User: The target is a DUF721 domain-containing protein from Candidatus Cloacimonadota.

Target sequence: MSLKPIDNNLKELISRIGGERYHRFINVFMAWKSVVGELMAERSYPIRLDKNTLFVGVQNSAWMQELMLLKPDIIQKYKEKHNEELSDIVFLITSTRKRR

Starting minibinder: SAEEERVSDELVKAFEDADADAAASAIRQLVKIMEHPRLFAKSLLQIVEDAGKPSWRGIKRAVKEVMRENGFAVVDFN

A model of the two together, with the target as the first chain:
């Protein structure tokens, strides 16, 4: 039995339009829940990856403070568990809508 | 799927031709059938924002429009 990452078709399409540099954002986006856990993933989401800086939208300042305390752990987990090296994470207050 | 592949080809062609109407049509179809439509749309937005091509200005507008139609958050980094 094998699990096929559905993001392979997305990565191929994105590569044809913008190139492979955007695969990192796809990887980072898909791993967010496993890195920060269900509770935080319901209240935040990656917005954009610019070089090694990840921009993350957060529902409110209380959850932003929680995530800021976790920032070093989040960066470490991306490196150790997902082979993605981030130099910083910038949190922004944004309105969040449910994904389909 | 064959439908997803066909519409993907249409989207790539729309980018090559800088055809905003074709791009909007393809994006709308893909967000209905792709498993991760928000991630797809956000990735497209990053591409058009980074490129900064005047010829893609219509496509950038179309990406944002489809995102708003589907309730995907749009953050302006320009």
């Amino acid at each position: 039995m094998s699990l096929k990452p559905i993001d392979n078709n997305l990565k191929e399409l994105i590569s044809r339009i913008g190139g492979e540099r955007y695969h990192r954002f796809i990887n980072v986006f898909m791993a967010w829940k496993s890195v920060v856990g269900e509770l935080m993933a319901e209240r935040s989401y990656p917005i954009r990856l610019d070089k090694n800086t990840l921009f993350v939208g957060v529902q409110n300042s209380a959850w932003m403070q929680e995530l800021m305390l976790l920032k070093p752990d989040i960066i470490q987990k991306y490196k150790e568990k997902h082979n993605e090296e981030l130099s910083d994470i910038v949190f922004l207050i944004t309105s969040t809508r449910k994904r389909r | 799927s064959a439908e997803e592949e066909r519409v993907s080809d249409e989207l790539v062609k729309a980018f090559e031709d800088a055809d905003a109407d074709a791009a909007a049509s393809a994006i709308r179809q893909l967000v209905k059938i792709m498993e991760h439509p928000r991630l797809f749309a956000k990735s497209l937005l990053q591409i058009v924002e980074d490129a900064g091509k005047p010829s893609w200005r219509g496509i950038k507008r179309a990406v944002k429009e489809v995102m708003r139609e589907n309730g995907f958050a749009v953050v302006d980094f320009n």

All structures and binding effects here are model predictions, not measurements.

The first mutant is L39E. Binder L39, in helix 3, packs against target L10, F25, I26, F29 and M30. What happens?

Reply: Predicted binding is weaker. E39 keeps only target F29 and M30, and binder F77 loses target F55. A carboxylate probably suits this hydrophobic patch poorly. The starting design remains the parent.

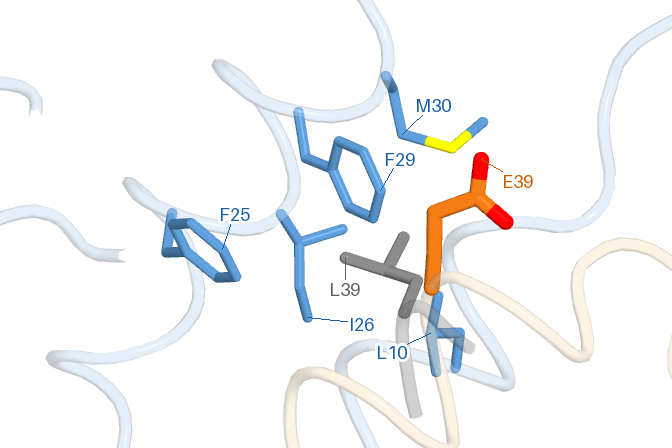
L39E beside target L10, F25, I26, F29 and M30, with the old side chain gray, the new one orange and target residues blue. These views use one predicted model apiece and draw its polar contacts as dashes; the discussion ignores those that don't recur across predictions.

User: Next door is R38Y. The binder's arginine only grazes target F29, Y45 and R99.

Reply: This edit is expected to enhance affinity, and the mutant becomes the parent. Y38 packs against those same residues, although binder K42 loses target Y45. The ring likely offers a broad surface to its aromatic neighbors.

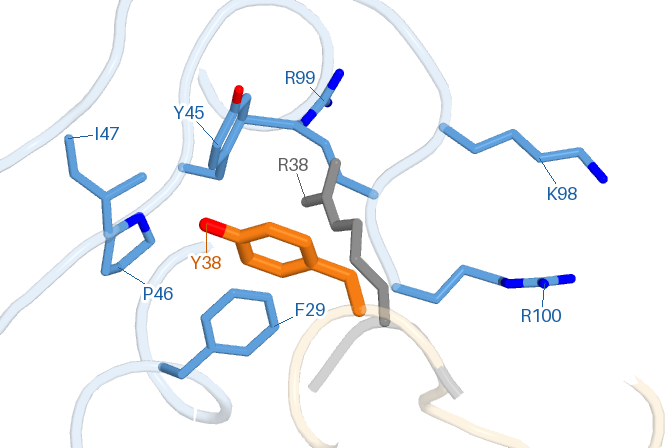
R38Y with target F29, Y45 and R99.

User: What about V12I in helix 1, where the valine rests on target R16?

Reply: Predicted binding is essentially unchanged, so the parent stays. I12 also reaches target L13 and I17, to no evident benefit.

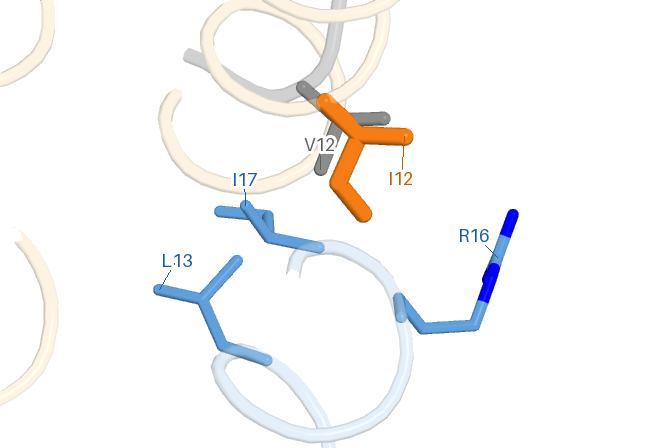
V12I with target L13, R16 and I17.

User: And L11M? Binder L11 touches target I17.

Reply: It scores level with the parent and is not kept. M11 adds target L13, while binder V12 and L44 pick up target I17. Extra hydrophobic contact here seems to add little.

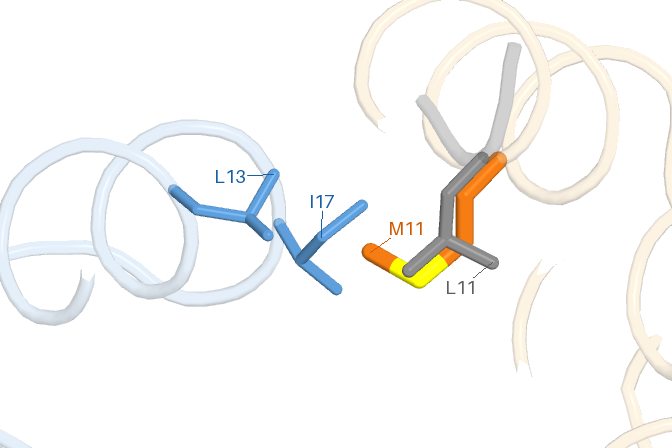
L11M with target L13 and I17.

User: Binder I47, in helix 3, sits against target I14, I17, G18 and Y22. How does I47V fare?

Reply: It is predicted to weaken binding and is dropped. V47 loses target I14, though binder L44 gains target I17. The shorter side chain probably underfills the site.

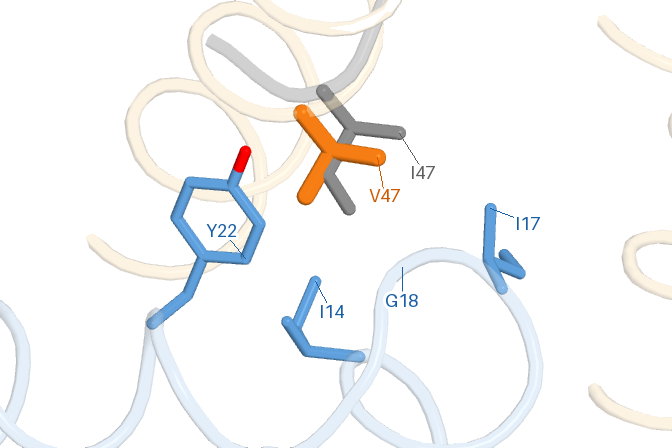
I47V with target I14, I17, G18 and Y22.

User: F77L changes a binder loop residue lying on target I47, R48, F55 and L92. Does that matter?

Reply: Predicted affinity holds about steady, and the parent stays. L77 keeps only target R48 and F55, and binder Y38 loses target R99. A smaller hydrophobic residue apparently suffices.

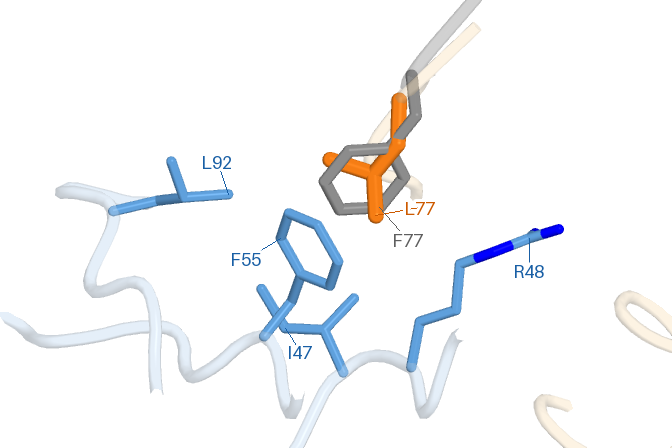
F77L with target I47, R48, F55 and L92.

User: What of E35F, in the loop before helix 3? The glutamate just brushes target R100.

Reply: No real change in affinity is expected, so it is not carried forward. F35 packs on target I6 and R100, and the backbones of binder F35 and Y38 hydrogen-bond to R100. Contacts with the target's very end may be too mobile to help.

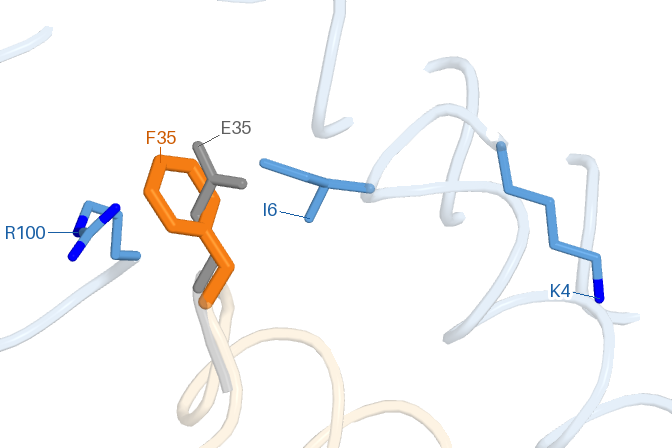
E35F with target K4, I6 and R100.

User: Now F40S, Q46P and F77N together. Binder F40 touches target L10 and L13, Q46 touches target Y22, and F77 covers target I47, R48, F55 and L92.

Reply: Predicted binding is far weaker, and the parent stays. No reliable bound arrangement emerges. Proline could disrupt helix 3, and the other edits remove hydrophobic surface, but their effects cannot be separated.

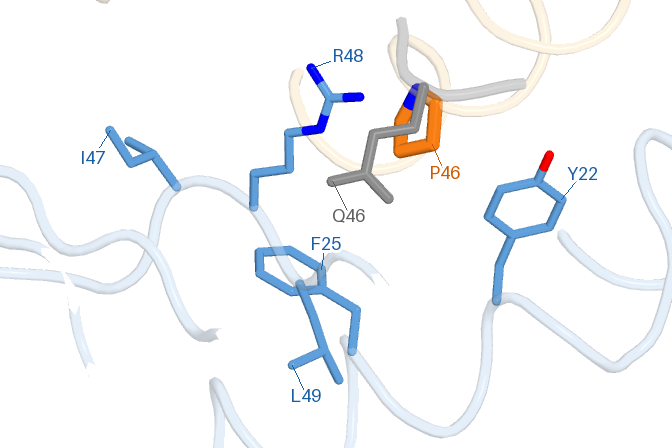
Q46P, laid onto the parent's pose, with target Y22, F25, I47, R48 and L49.

User: How about I47L, at the binder position facing target I14, I17, G18 and Y22?

Reply: It scores below the parent and is set aside. L47 loses target G18. Binder H36 and Q46 lose packing, and D50 loses its hydrogen bond to target Y22, while S43 and E49 gain target I26 and R48, respectively. Together with valine, this suggests that isoleucine's length and branching both matter.

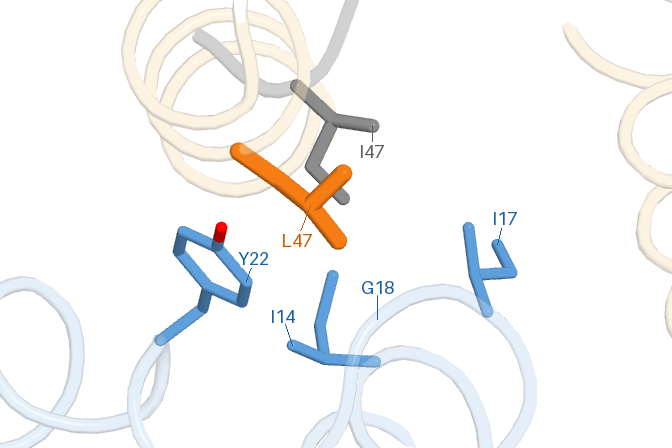
I47L with target I14, I17, G18 and Y22.

User: Next come Y38Q, K42D and Q46W. Binder Y38 packs on target F29, Y45 and R99. K42 touches target F25 and I47, hydrogen-bonding to the latter's backbone, and Q46 touches target Y22.

Reply: This mutant is predicted to bind more weakly and is not kept. Q38 holds only target Y45, with a hydrogen bond, and D42 scarcely reaches the target. W46 spreads over target Y22, F25, R48 and L49, while binder D50 stops packing on Y22. Losses at 38 and 42 may outweigh the tryptophan's contacts, but no edit is isolated.

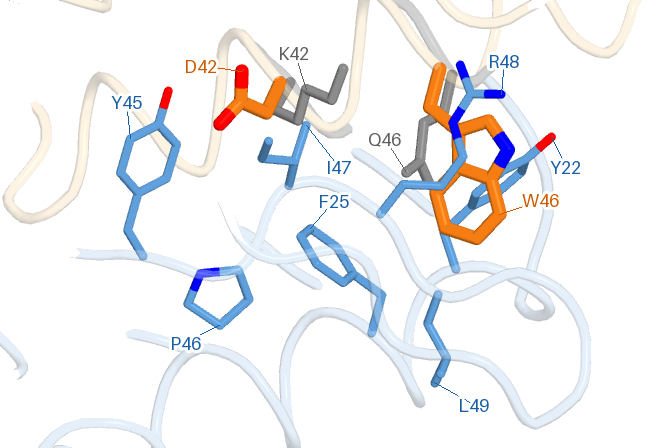
Q46W and K42D with target Y22, F25, Y45, I47, R48 and L49.

User: What about F15R, M34L and P37S? These binder residues touch target I17, L10 and R100, respectively.

Reply: They are expected to reduce affinity sharply, so the parent stays. The binder has no dependable pose. Charge beside target I17, or a changed start to helix 3, could be responsible.

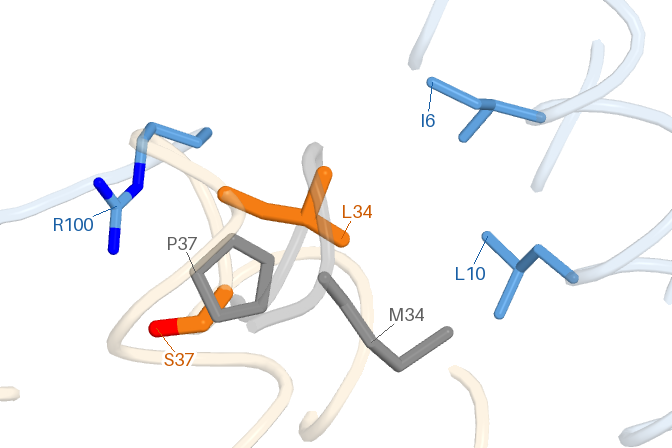
M34L and P37S, laid onto the parent's pose, with target I6, L10 and R100.

User: And A18G, Y38R and F40L? Binder A18, in a loop, makes no lasting target contact. Y38 meets target F29, Y45 and R99, and F40 meets target L10 and L13.

Reply: The mutant scores below the parent and is dropped. Neither G18 nor R38 steadily touches the target, and L40 keeps only target L10. Binder L11 and V12 gain contacts, and K42 trades target I47 for Y45. Lost aromatic packing is a plausible cause, though the edits are confounded.

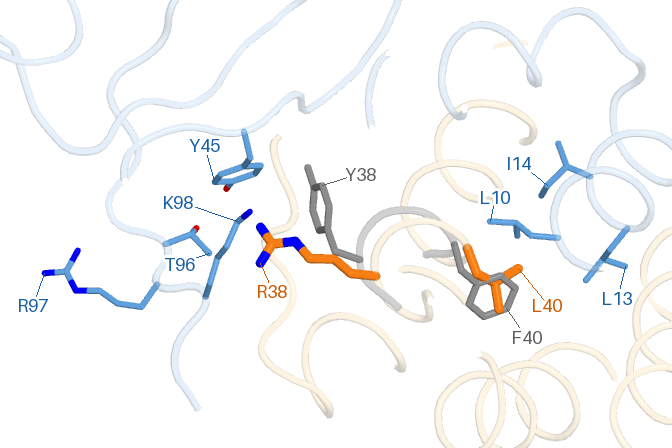
Y38R and F40L with target L10, L13, I14 and Y45.

User: What does Y38K do alone, replacing the ring against target F29, Y45 and R99?

Reply: It is predicted to weaken binding, leaving the parent in place. K38 only skims target F29, although binder K42 gains target Y45 and Q46 gains target F25. Position 38 seems to help when it actually settles against the aromatic patch.

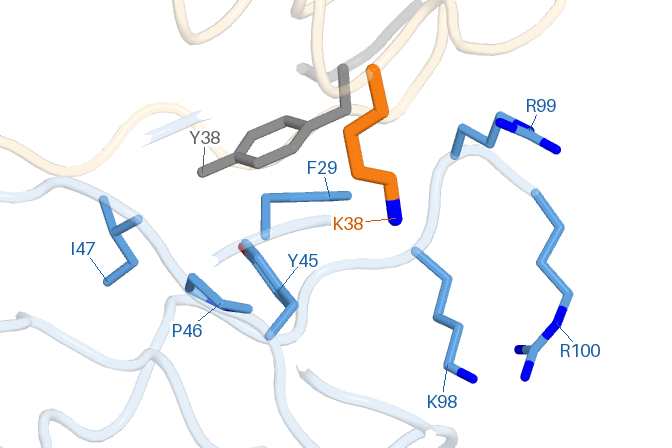
Y38K with target F29, Y45 and R99.

User: Now Y38R, L39A and K42E. Binder Y38 contacts target F29, Y45 and R99, and L39 contacts target L10, F25, I26, F29 and M30. K42 contacts target F25 and I47, including the backbone hydrogen bond.

Reply: This mutant is predicted to bind more tightly and becomes the parent. R38 now packs on target F29 and Y45 and hydrogen-bonds to Y45. A39 keeps only target F29, and E42 lies against target F25, Y45 and I47. Binder L44 and Q46 gain packing, and the A73 backbone hydrogen-bonds to target Y45. Small, uncharged alanine may let the helix settle differently, with E42 perhaps steadying R38 a turn away, but no single edit can be credited.

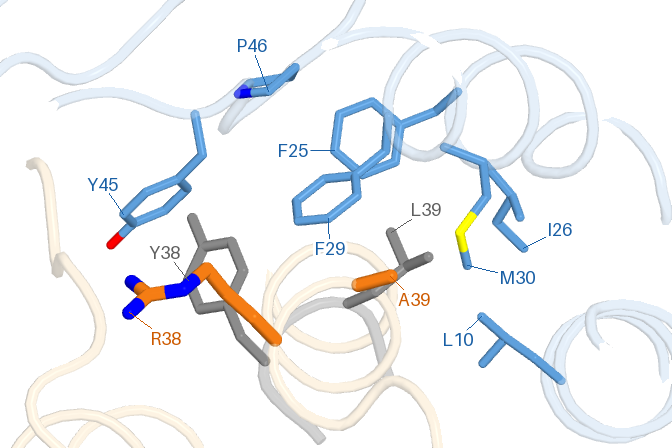
L39A and Y38R with target L10, F25, I26, F29, M30 and Y45.

User: What about S8D, D50E and G71A? Binder S8 touches target L13, and G71 grazes target T96. D50 forms salt bridges with target R21 and R48 and hydrogen-bonds to target Y22.

Reply: Predicted binding is weaker, so the parent stays. D8 and A71 keep the old contacts. E50 holds target R21 and Y22 but loses the R48 salt bridge, and binder M34 loses target L10. Aspartate may fit better between the arginines, though that edit is not tested alone.

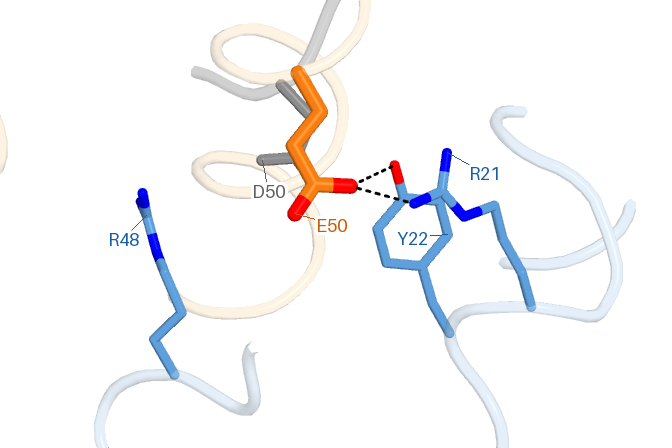
D50E with target R21, Y22 and R48.

User: And S43T, in helix 3, where the serine touches target I14?

Reply: It is expected to enhance affinity and is kept. T43 packs against target I14, Y22, F25 and I26, and binder E42 gains a hydrogen bond to target Y45. The added methyl group probably fills a small hydrophobic gap.

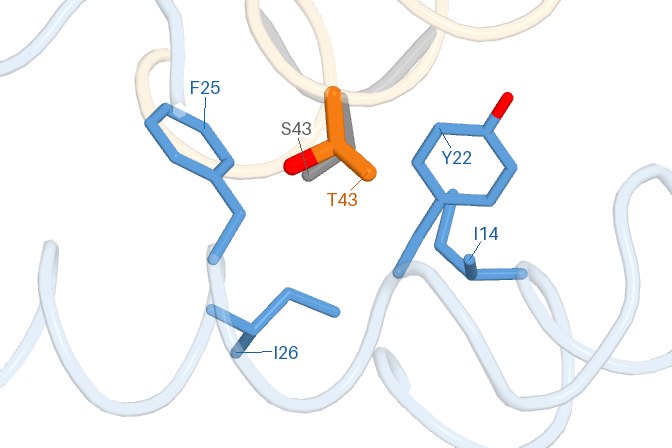
S43T with target I14, Y22, F25 and I26.

User: Which design is best overall?

Reply: That last mutant, which carries L39A, K42E and S43T, with R38 restored. Its predicted binding is far stronger than the starting design's, and its interface is modelled with confidence.

Final sequence: SAEEERVSDELVKAFEDADADAAASAIRQLVKIMEHPRAFAETLLQIVEDAGKPSWRGIKRAVKEVMRENGFAVVDFN

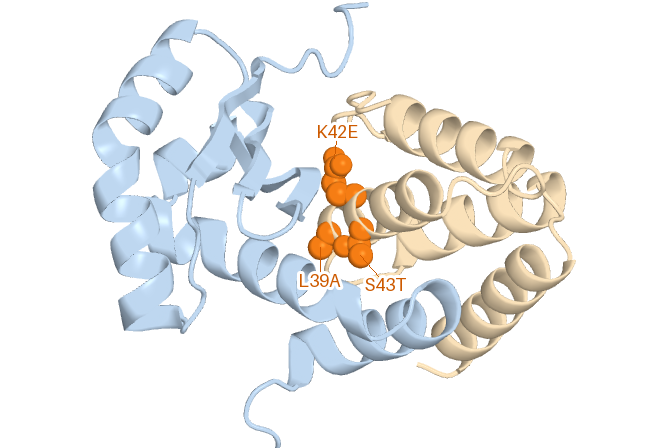
The final complex, with the target pale blue, the binder pale orange and side chains that differ from the start as orange spheres.

User: What does this target want from a binder?

Reply: The predictions favor a closely fitted helix 3, with isoleucine at binder position 47 and threonine at 43 against the hydrophobic surface around target I14 and Y22. Binder 38 should engage target F29 and Y45, through tyrosine in the starting context or arginine alongside A39 and E42. The best design also keeps binder D50 between target R21 and R48, Q46 against target Y22, and F15 and F40 on hydrophobic target residues, though these change only in combinations. Binder 77 accepts phenylalanine or leucine, and larger hydrophobic residues at 11, 12 or 35 bring no predicted gain.

The predictions argue against glutamate at binder 39, lysine at 38, and valine or leucine at 47. They also disfavor the combinations that replace interface aromatics with polar residues, one of which puts proline inside helix 3.